# Fitting a minibinder to a strand of an AAA family ATPase

The binder covered a surface built around an exposed β-strand of its target, an AAA family ATPase from Actinomycetes. Hydrophobic side chains lay beside this strand, bordered by helices and loops bearing charged groups.

Target sequence: MLIWINGAFGAGKTQTAFELNRRVSRSHVADPELIGFAIHKMLPASARRDFQDRPQWRSAVVATLADAVAAHHGPVIVPMTLVNPDYFDEIMEGLSTEGVDVRHFSLVASPDTLRRRLQTRTGYWLGRAAGSDETWAMQQISRCVTALATE

Starting binder, 73 residues: RNYTTTIIEDRPDENTFRVTKIDDDGNVTVVDVPYEIDDSGNNVLEIPIDDDLVLEVVINVDDGSITPFLRER

Here is the predicted structure of the unmutated complex.
Amino acid sequence: MLIWINGAFGAGKTQTAFELNRRVSRSHVADPELIGFAIHKMLPASARRDFQDRPQWRSAVVATLADAVAAHHGPVIVPMTLVNPDYFDEIMEGLSTEGVDVRHFSLVASPDTLRRRLQTRTGYWLGRAAGSDETWAMQQISRCVTALATE
Amino acid sequence: RNYTTTIIEDRPDENTFRVTKIDDDGNVTVVDVPYEIDDSGNNVLEIPIDDDLVLEVVINVDDGSITPFLRER
Repeated sequence: MLIWINGAFGAGKTQTAFELNRRVSRSHVADPELIGFAIHKMLPASARRDFQDRPQWRSAVVATLADAVAAHHGPVIVPMTLVNPDYFDEIMEGLSTEGVDVRHFSLVASPDTLRRRLQTRTGYWLGRAAGSDETWAMQQISRCVTALATE
Repeated sequence: RNYTTTIIEDRPDENTFRVTKIDDDGNVTVVDVPYEIDDSGNNVLEIPIDDDLVLEVVINVDDGSITPFLRER
């Protein structure tokens, strides 16, 4: 089972992953951002762009997470913000093809909550992430409502 | 669709979480859950993942940060 935690974490994204792992000792944390960092380390600065836009990142995420789930006895936790609906669908479809049981959770903060957090070191970061998460969440609800309406 | 999605929206003006569940077949359910207070005074939501695991979502009452925890039931 793979547990994907999607959404605005405070500056404690790494701390949140650590907290999740500490409470379930048989869990394993897999961080797709490490693949993105590796890609950027191999590229000249002029060629670096959002690694989520790179097909090789998306395919490597699928392959690596499938291997982690196959090798690990227990839940695999993926703390990763991924809000582009096409990229998200591509990765979820790839994991499904590999037979991975995915449980996706999206944490969406309200705009008012994000404004209050701008006064802390993490508020600026959360404001940027949560706007994207809200748009993605509303799009997923709309897609599901549209599918049900065809019945 | 070979995955489940649970969307957890913090709604402080309503003192609720809005929990939207989208199952494997794409069926959508929406529930507004009033804030509950844990022993430390934080707002808490608990969402079962399976028979053994729970996602616990905690709102810090001082700064409004939202933190997920994975724990056994």

All structures and outcomes here were computed by prediction, and none was measured in an assay. Each step made several replacements in the reference, the best design so far, and these were kept only if they improved on it. Replacements always refer to the binder.

## Step 1

Ile22→Val, Leu53→Ala, Pro68→Ser and Arg71→Gln came first. Binder Leu53 had rested on target Val24 and Pro75, and binder Pro68 on target Thr16 and Leu107.

The variant was expected to fall far short of the reference in binding. The new Ala53 had no stable partner, and Ser68 only grazed the target. Lost hydrophobic packing was a likely cause.

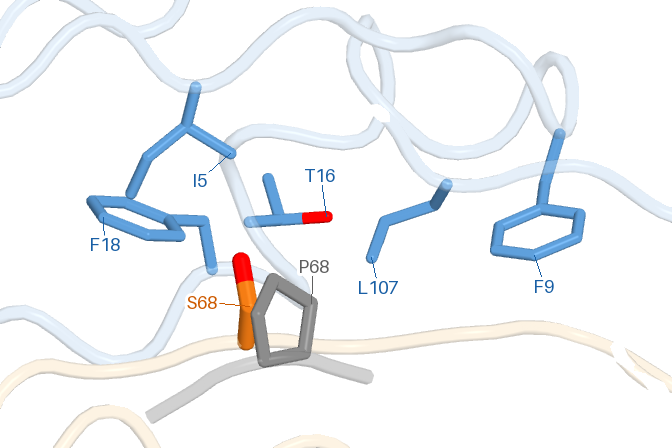
Pro68→Ser near target Ile5, Thr16 and Leu107, with the old side chain gray, the new one orange and target residues blue. These views use one predicted model apiece and draw its polar contacts as dashes; the text goes by what most predictions agree on, which may be fewer bonds.

## Step 2

Next came Thr5→Ile, Asp10→Asn, Ile22→Arg and Ile49→Leu. Binder Thr5 had hydrogen-bonded to target His104, while binder Ile49 covered target Met1, Ile3, Arg103 and Phe105.

Binding was predicted to be much looser. In a different pose, the new Ile5 paired with target Ser106 and Val108, and binder Leu49 retained only target Phe105. The binder's first strand had apparently slipped out of register.

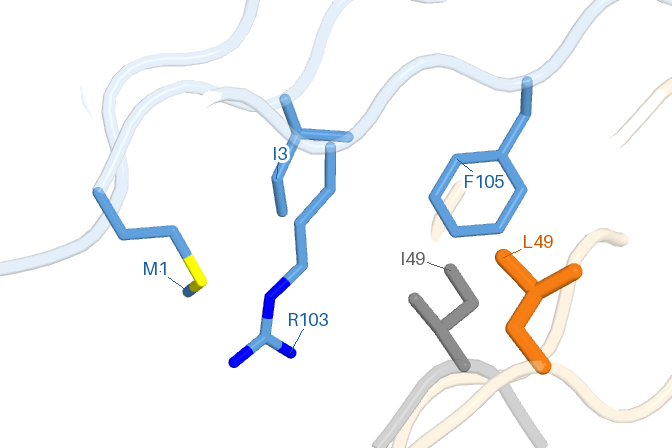
Ile49→Leu beside target Met1, Ile3, Arg103 and Phe105.

## Step 3

This step combined Arg1→Leu, Thr5→Ser, Ile22→Met and Asp50→Glu. Binder Asp50 had only brushed target Met1 and Arg103.

With these in place, modelled binding stayed about the same. The new Ser5 preserved the hydrogen bond to target His104, and binder Glu50 formed a salt bridge with target Arg103. Such bridges may add little where water competes for the charges.

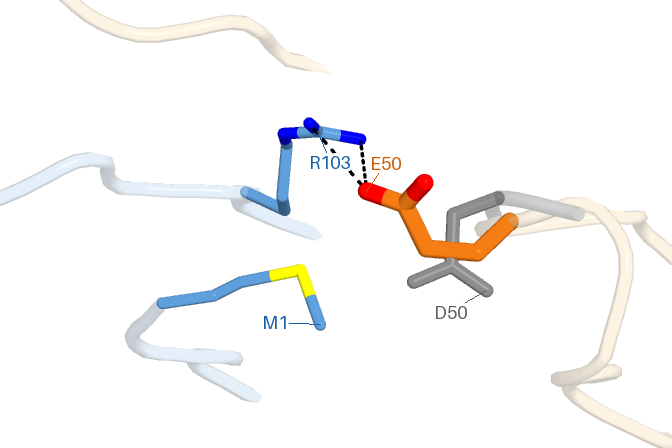
Asp50→Glu beside target Met1 and Arg103.

## Step 4

The replacements were Ile7→Leu, Asp10→Glu, Asp13→Lys and Phe69→His. Binder Asp10 had shared a backbone hydrogen bond with target Val108.

The predicted hold was neither tighter nor looser. That bond survived, and the new Glu10 and Lys13 formed salt bridges with target Arg117 and Asp112, respectively. The cost of ordering flexible side chains may have offset these gains.

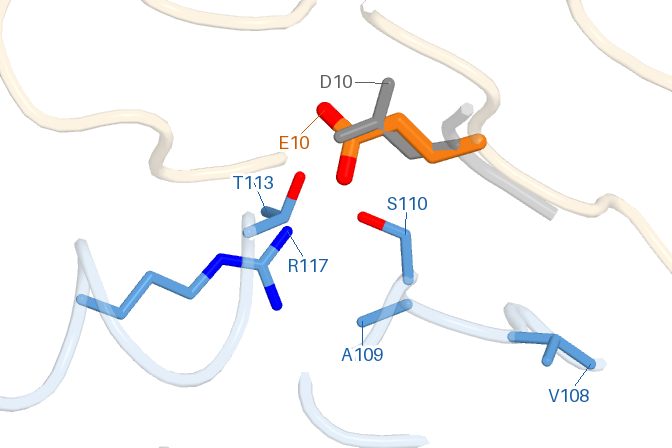
Asp10→Glu near target Val108, Thr113 and Arg117.

## Step 5

Gly26→Glu and Asp50→Ser accompanied Phe69→Tyr. Binder Phe69 had leaned on target Glu19 and Arg23.

This binder was computed to bind much like the reference. Tyrosine kept both partners, suggesting that its ring did the same job and its hydroxyl added little.

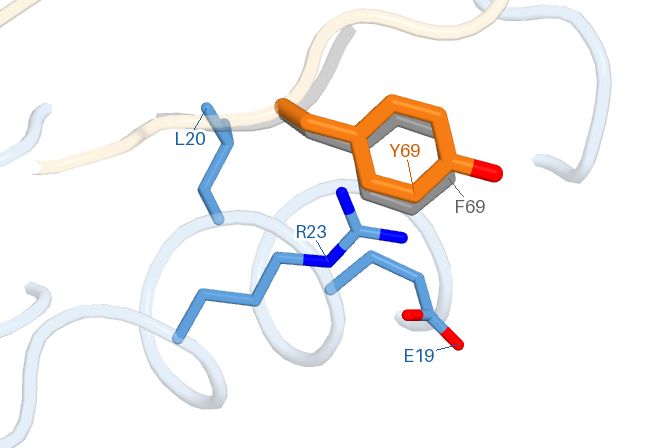
Phe69→Tyr beside target Glu19, Leu20 and Arg23.

## Step 6

Leu55→Ala, Glu56→Val, Leu70→Phe and Arg71→Asn were tried together. Binder Leu55 had touched target Ile5 and Phe105, and binder Leu70 target Ile3, Val24 and Ile77.

Expected binding was far weaker than the reference's. The new Phe70 still reached hydrophobic partners, but Ala55 and Val56 made no lasting contact. Shortening binder Leu55 may have left a gap that the larger ring could not make up for.

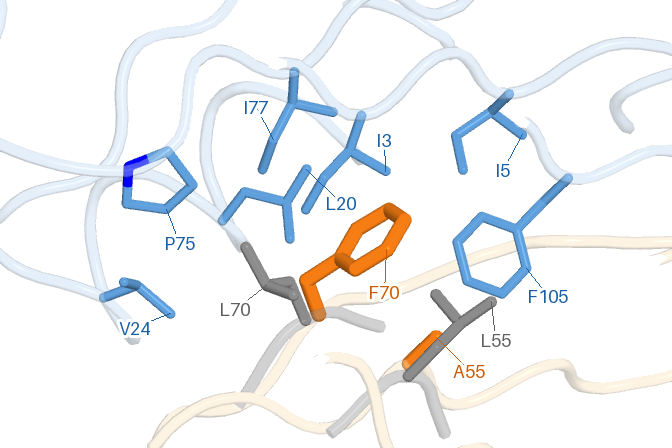
Leu70→Phe and Leu55→Ala among target Ile3, Ile5, Leu20, Ile77 and Phe105.

## Step 7

Tyr3→Trp came with Asn43→Pro, Ile49→Val and Asp63→Thr. Binder Tyr3 had lain against target Phe88, Met92 and Val102.

Given these replacements, the variant was expected to surpass the reference in binding, and it became the new reference with all four. The new Trp3 spread across target Met92, Glu93, Ser96 and Val102, while binder Val49 kept most of isoleucine's contacts. The broader indole plausibly covered the helix better, although no replacement was tested alone.

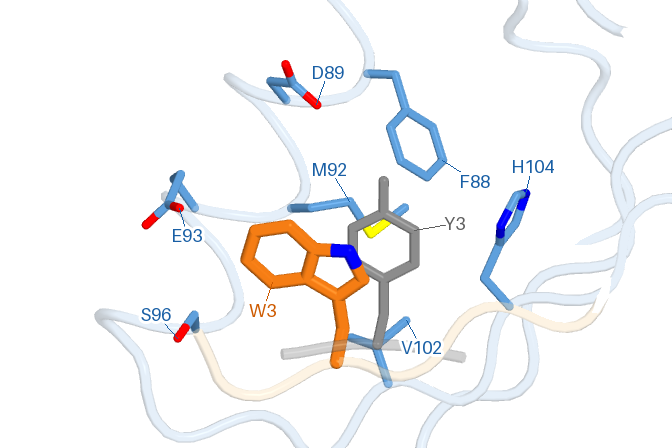
Tyr3→Trp near target Phe88, Met92, Glu93, Ser96 and Val102.

## Step 8

Asn2→His, Glu9→Val and Phe69→Tyr followed. Binder Asn2 had hydrogen-bonded to target Ser96, whereas binder Glu9 scarcely reached target Val108.

The prediction was for looser binding than the reference's. The pose shifted, the new Val9 made a backbone bond with target Val108, and binder Trp3 left target Met92, Glu93 and Ser96. Altered strand pairing probably displaced the indole.

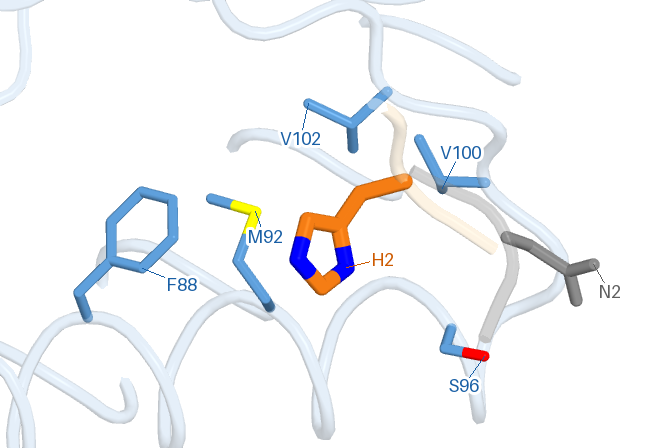
Asn2→His near target Met92, Ser96 and Val102.

## Step 9

This step made Ile8→Val, Ile66→Phe and Glu72→Pro. Both isoleucines had touched target Leu107, and the glutamate had formed a salt bridge with target Arg26.

With these in place, the binder was modelled to bind about equally well. Valine preserved the strand pairing, phenylalanine extended to target Val108 and Ala109, and proline gave up the bridge. Gains and losses may have cancelled.

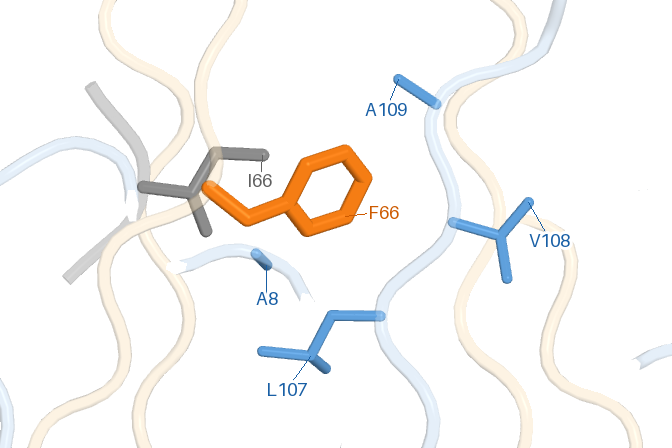
Ile66→Phe beside target Leu107, Val108 and Ala109.

## Step 10

Glu9→Phe, Ile22→Val and Leu70→Asn were combined. Binder Leu70 had sat among target Ile3, Val24 and Ile77.

The computed hold was far looser. The binder could not be placed reliably, so no contacts explained the result. A polar amide would be expected to suit that hydrophobic patch poorly, though Glu9→Phe could also have contributed.

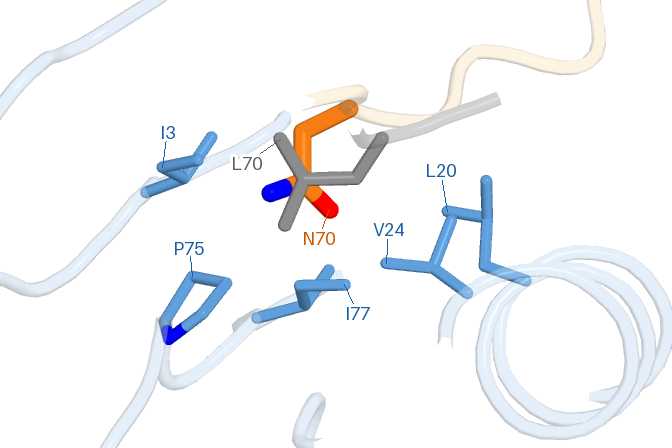
Leu70→Asn with target Ile3, Val24 and Ile77.

## Step 11

Next were Glu9→Pro, Ile22→Leu and Glu72→Tyr. Binder Glu9 had grazed target Val108, and binder Glu72 had met target Val24 and Arg26.

This binder was predicted to bind much more loosely, and its position on the target was uncertain. Proline restricts the backbone and lacks an amide hydrogen, so it may have distorted the pairing strand.

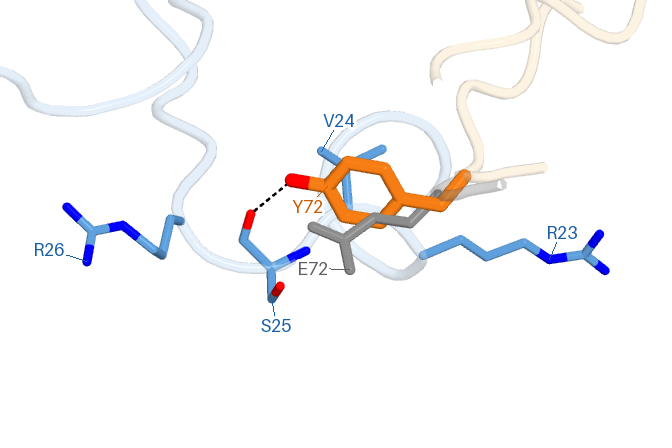
Glu72→Tyr with target Arg23, Val24, Ser25 and Arg26.

## Step 12

The set comprised Ile7→Thr, Val30→Thr, Phe69→Tyr and Glu72→Asp. Binder Ile7 had made glancing contact with target Ser106, Val108 and Gln140.

Binding was expected to be on par with the reference's. The new Thr7 settled against target Ser106, and aspartate kept the bridge to target Arg26. Binder Ile22 and Val28 left target Cys144, suggesting that this packing was dispensable.

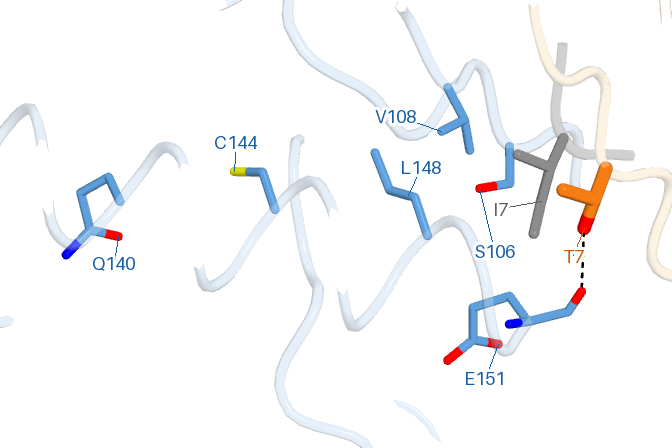
Ile7→Thr near target Ser106, Val108 and Gln140.

## Step 13

Leu53→Ile, Ile66→Met and Glu72→Asp came together. The leucine had touched target Val24 and Pro75, the isoleucine target Leu107, and the glutamate target Val24 and Arg26.

The variant was expected to exceed the reference in binding, and all three replacements passed into the new reference. Binder Ile53 added target Ile3, and binder Met66 added target Val108. Binder Asp72 hydrogen-bonded to target Ser25 and the backbone of target Arg23. Since the same aspartate had appeared without a net gain in step 12, the benefit probably involved the added hydrophobic packing.

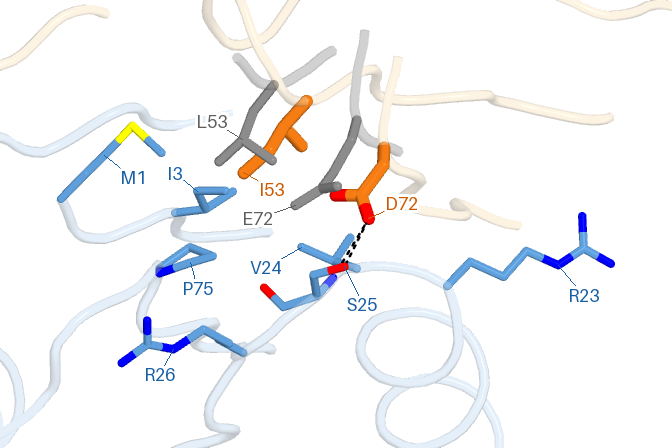
Leu53→Ile and Glu72→Asp near target Ile3, Arg23, Val24, Ser25 and Pro75.

## Step 14

Ile7→Ser, Val49→Met and Asp62→Gln followed. Binder Val49 had covered target Met1, Ile3, Arg103 and Phe105, and binder Asp62 had formed a salt bridge with target Arg121.

Predicted binding was far looser. Methionine kept only target Ile3 and Phe105, and the neutral glutamine lost the bridge. Either could have mattered, and the flexible methionine perhaps supported its strand less well than β-branched valine.

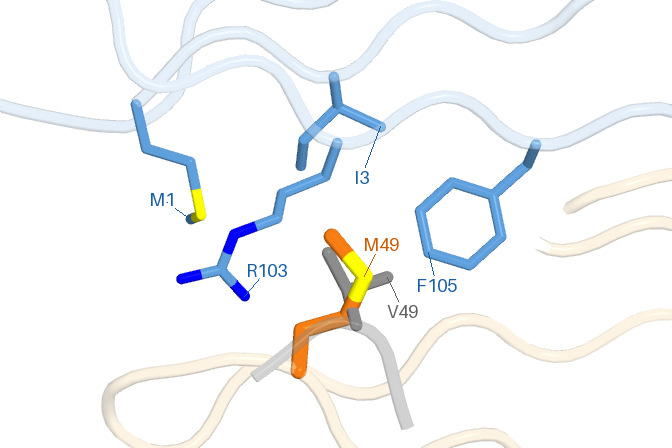
Val49→Met beside target Met1, Ile3, Arg103 and Phe105.

## Step 15

This step joined Thr20→Ile, Ile22→Val, Ser65→Thr and Phe69→Trp. In this reference, binder Phe69 only skimmed target Leu20, and binder Ile22 touched target Cys144.

With these in place, modelled binding was essentially unchanged. Tryptophan reached target Glu19, Arg22 and Arg23, while the new Ile20 took over the contact with target Cys144. Extra contact at the rim apparently offered little.

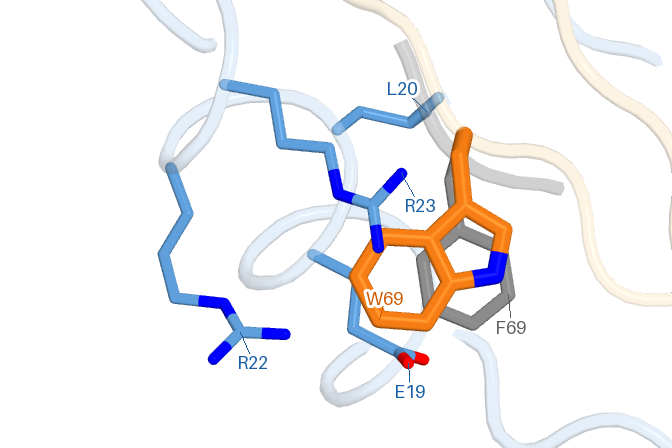
Phe69→Trp beside target Glu19, Leu20, Arg22 and Arg23.

## Step 16

The replacements were Gly26→Ser, Val49→Gln, Ser65→Leu and Arg71→His. Binder Val49 had nestled against target Met1, Ile3, Arg103 and Phe105.

The predicted hold loosened. Glutamine kept the backbone bond to target Arg103 but packed only against target Phe105, and binder Ile53 lost target Ile3 and Val24. A polar side chain on this patch probably outweighed the contacts that the other replacements added.

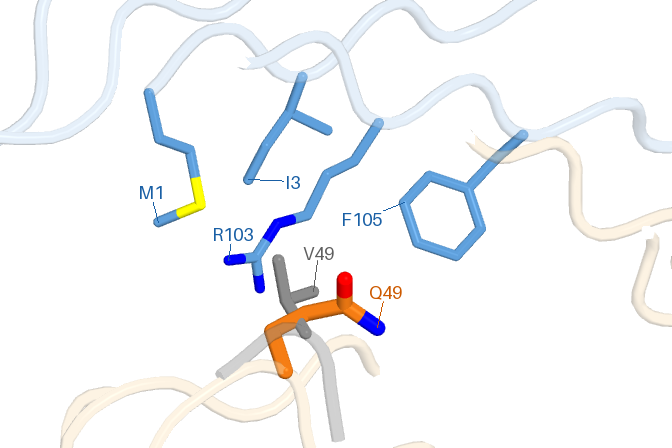
Val49→Gln beside target Met1, Ile3, Arg103 and Phe105.

## Step 17

Ile8→Val, Glu9→Ala, Gly64→Asn and Arg71→Met were tried. Binder Ile8 had paired with target Ser106 and Val108 while resting on target Leu107.

This binder was computed to bind much more loosely. The pose moved, the new Val8 lost that pairing, and binder Ala9 bonded to target Val108. Valine had been tolerated in step 9, while replacing Glu9 had accompanied a similar shift in step 8, so the glutamate may have helped set the register.

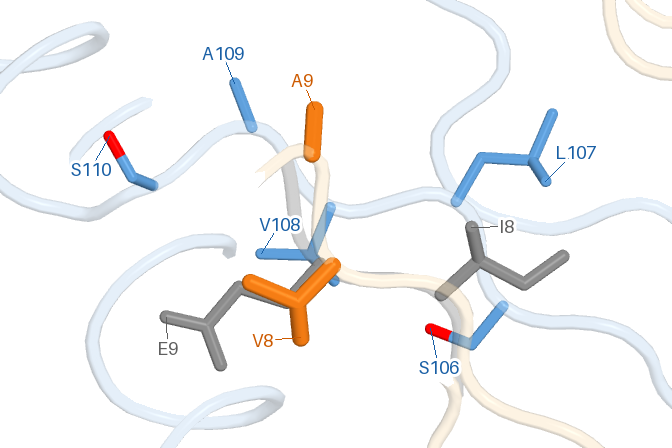
Ile8→Val and Glu9→Ala along target Ser106 to Ser110.

## Step 18

Ile22→Val and Val57→Ile accompanied Gly64→Trp. Binder Gly64 had lightly touched target Leu114 and Arg117.

Expected binding was level with the reference's. Tryptophan lay against target Arg116, and the new Ile57 against target Leu107. Binder Asp10, however, lost its bonds to target Val108 and Arg117, which suggested an even trade.

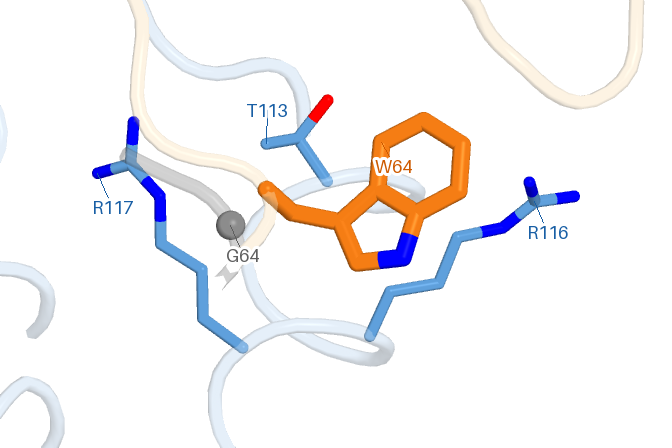
Gly64→Trp near target Thr113, Arg116 and Arg117.

## Step 19

Asn2→Ile, Thr4→Trp, Asp10→Met and Asp72→Arg were combined. Binder Asn2 had bonded to target Ser96, binder Asp10 to target Val108 and Arg117, and binder Asp72 to target Arg23 and Ser25.

The variant was expected to fall well below the reference in binding. The new Trp4 and Met10 retained their backbone pairing, but the replaced positions lost their bonds to target Ser96, Arg117 and Arg23. Strand pairing alone apparently could not compensate.

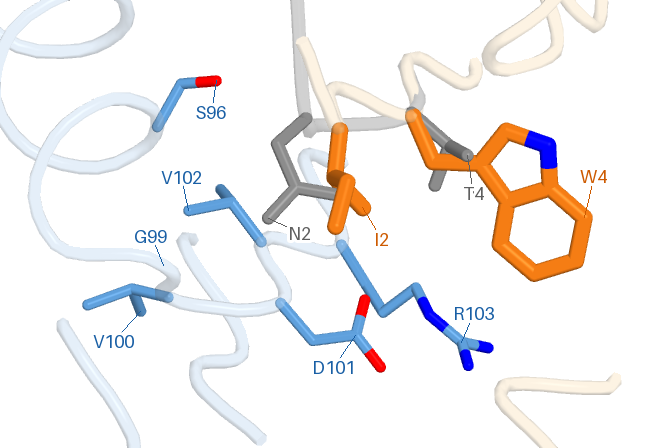
Asn2→Ile and Thr4→Trp near target Ser96, Asp101, Val102 and Arg103.

## What the predictions favored

The best design came from step 13 and was predicted to bind better than the start. It carried Tyr3→Trp, Asn43→Pro, Ile49→Val, Leu53→Ile, Asp63→Thr, Ile66→Met and Glu72→Asp.

Final binder: RNWTTTIIEDRPDENTFRVTKIDDDGNVTVVDVPYEIDDSGNPVLEIPVDDDIVLEVVINVDTGSMTPFLRDR

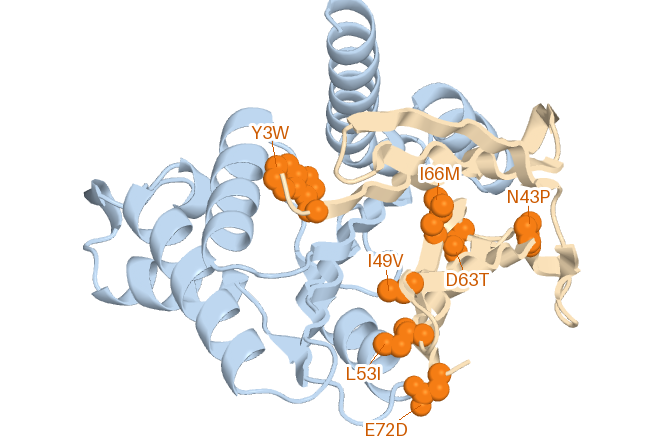
The final complex, with the target pale blue, the binder pale orange and side chains that differ from the start as orange spheres.

The predictions favored a binder strand whose residues 4, 6, 8 and 10 paired in register with target Val102, His104, Ser106 and Val108. Alongside it, they favored a broad aromatic at binder position 3, with Asn2 and Glu9 retained. Every variant replacing either of these polar residues fared worse, although always in company with other replacements.

The hydrophobic surface around target Ile3, Val24, Ile77, Phe105 and Leu107 was best served by a β-branched side chain at binder position 49, full-sized aliphatics at 53, 55 and 70, methionine at 66 and proline at 68. At the edges, binder aspartates at 10 and 62 met target arginines, and another at 72 bonded to the loop at target Ser25.

The predictions argued against shrinking the hydrophobic side chains to alanine, making them polar, or putting proline in the pairing strand. Extra salt bridges and larger rings at the rim generally brought no predicted gain.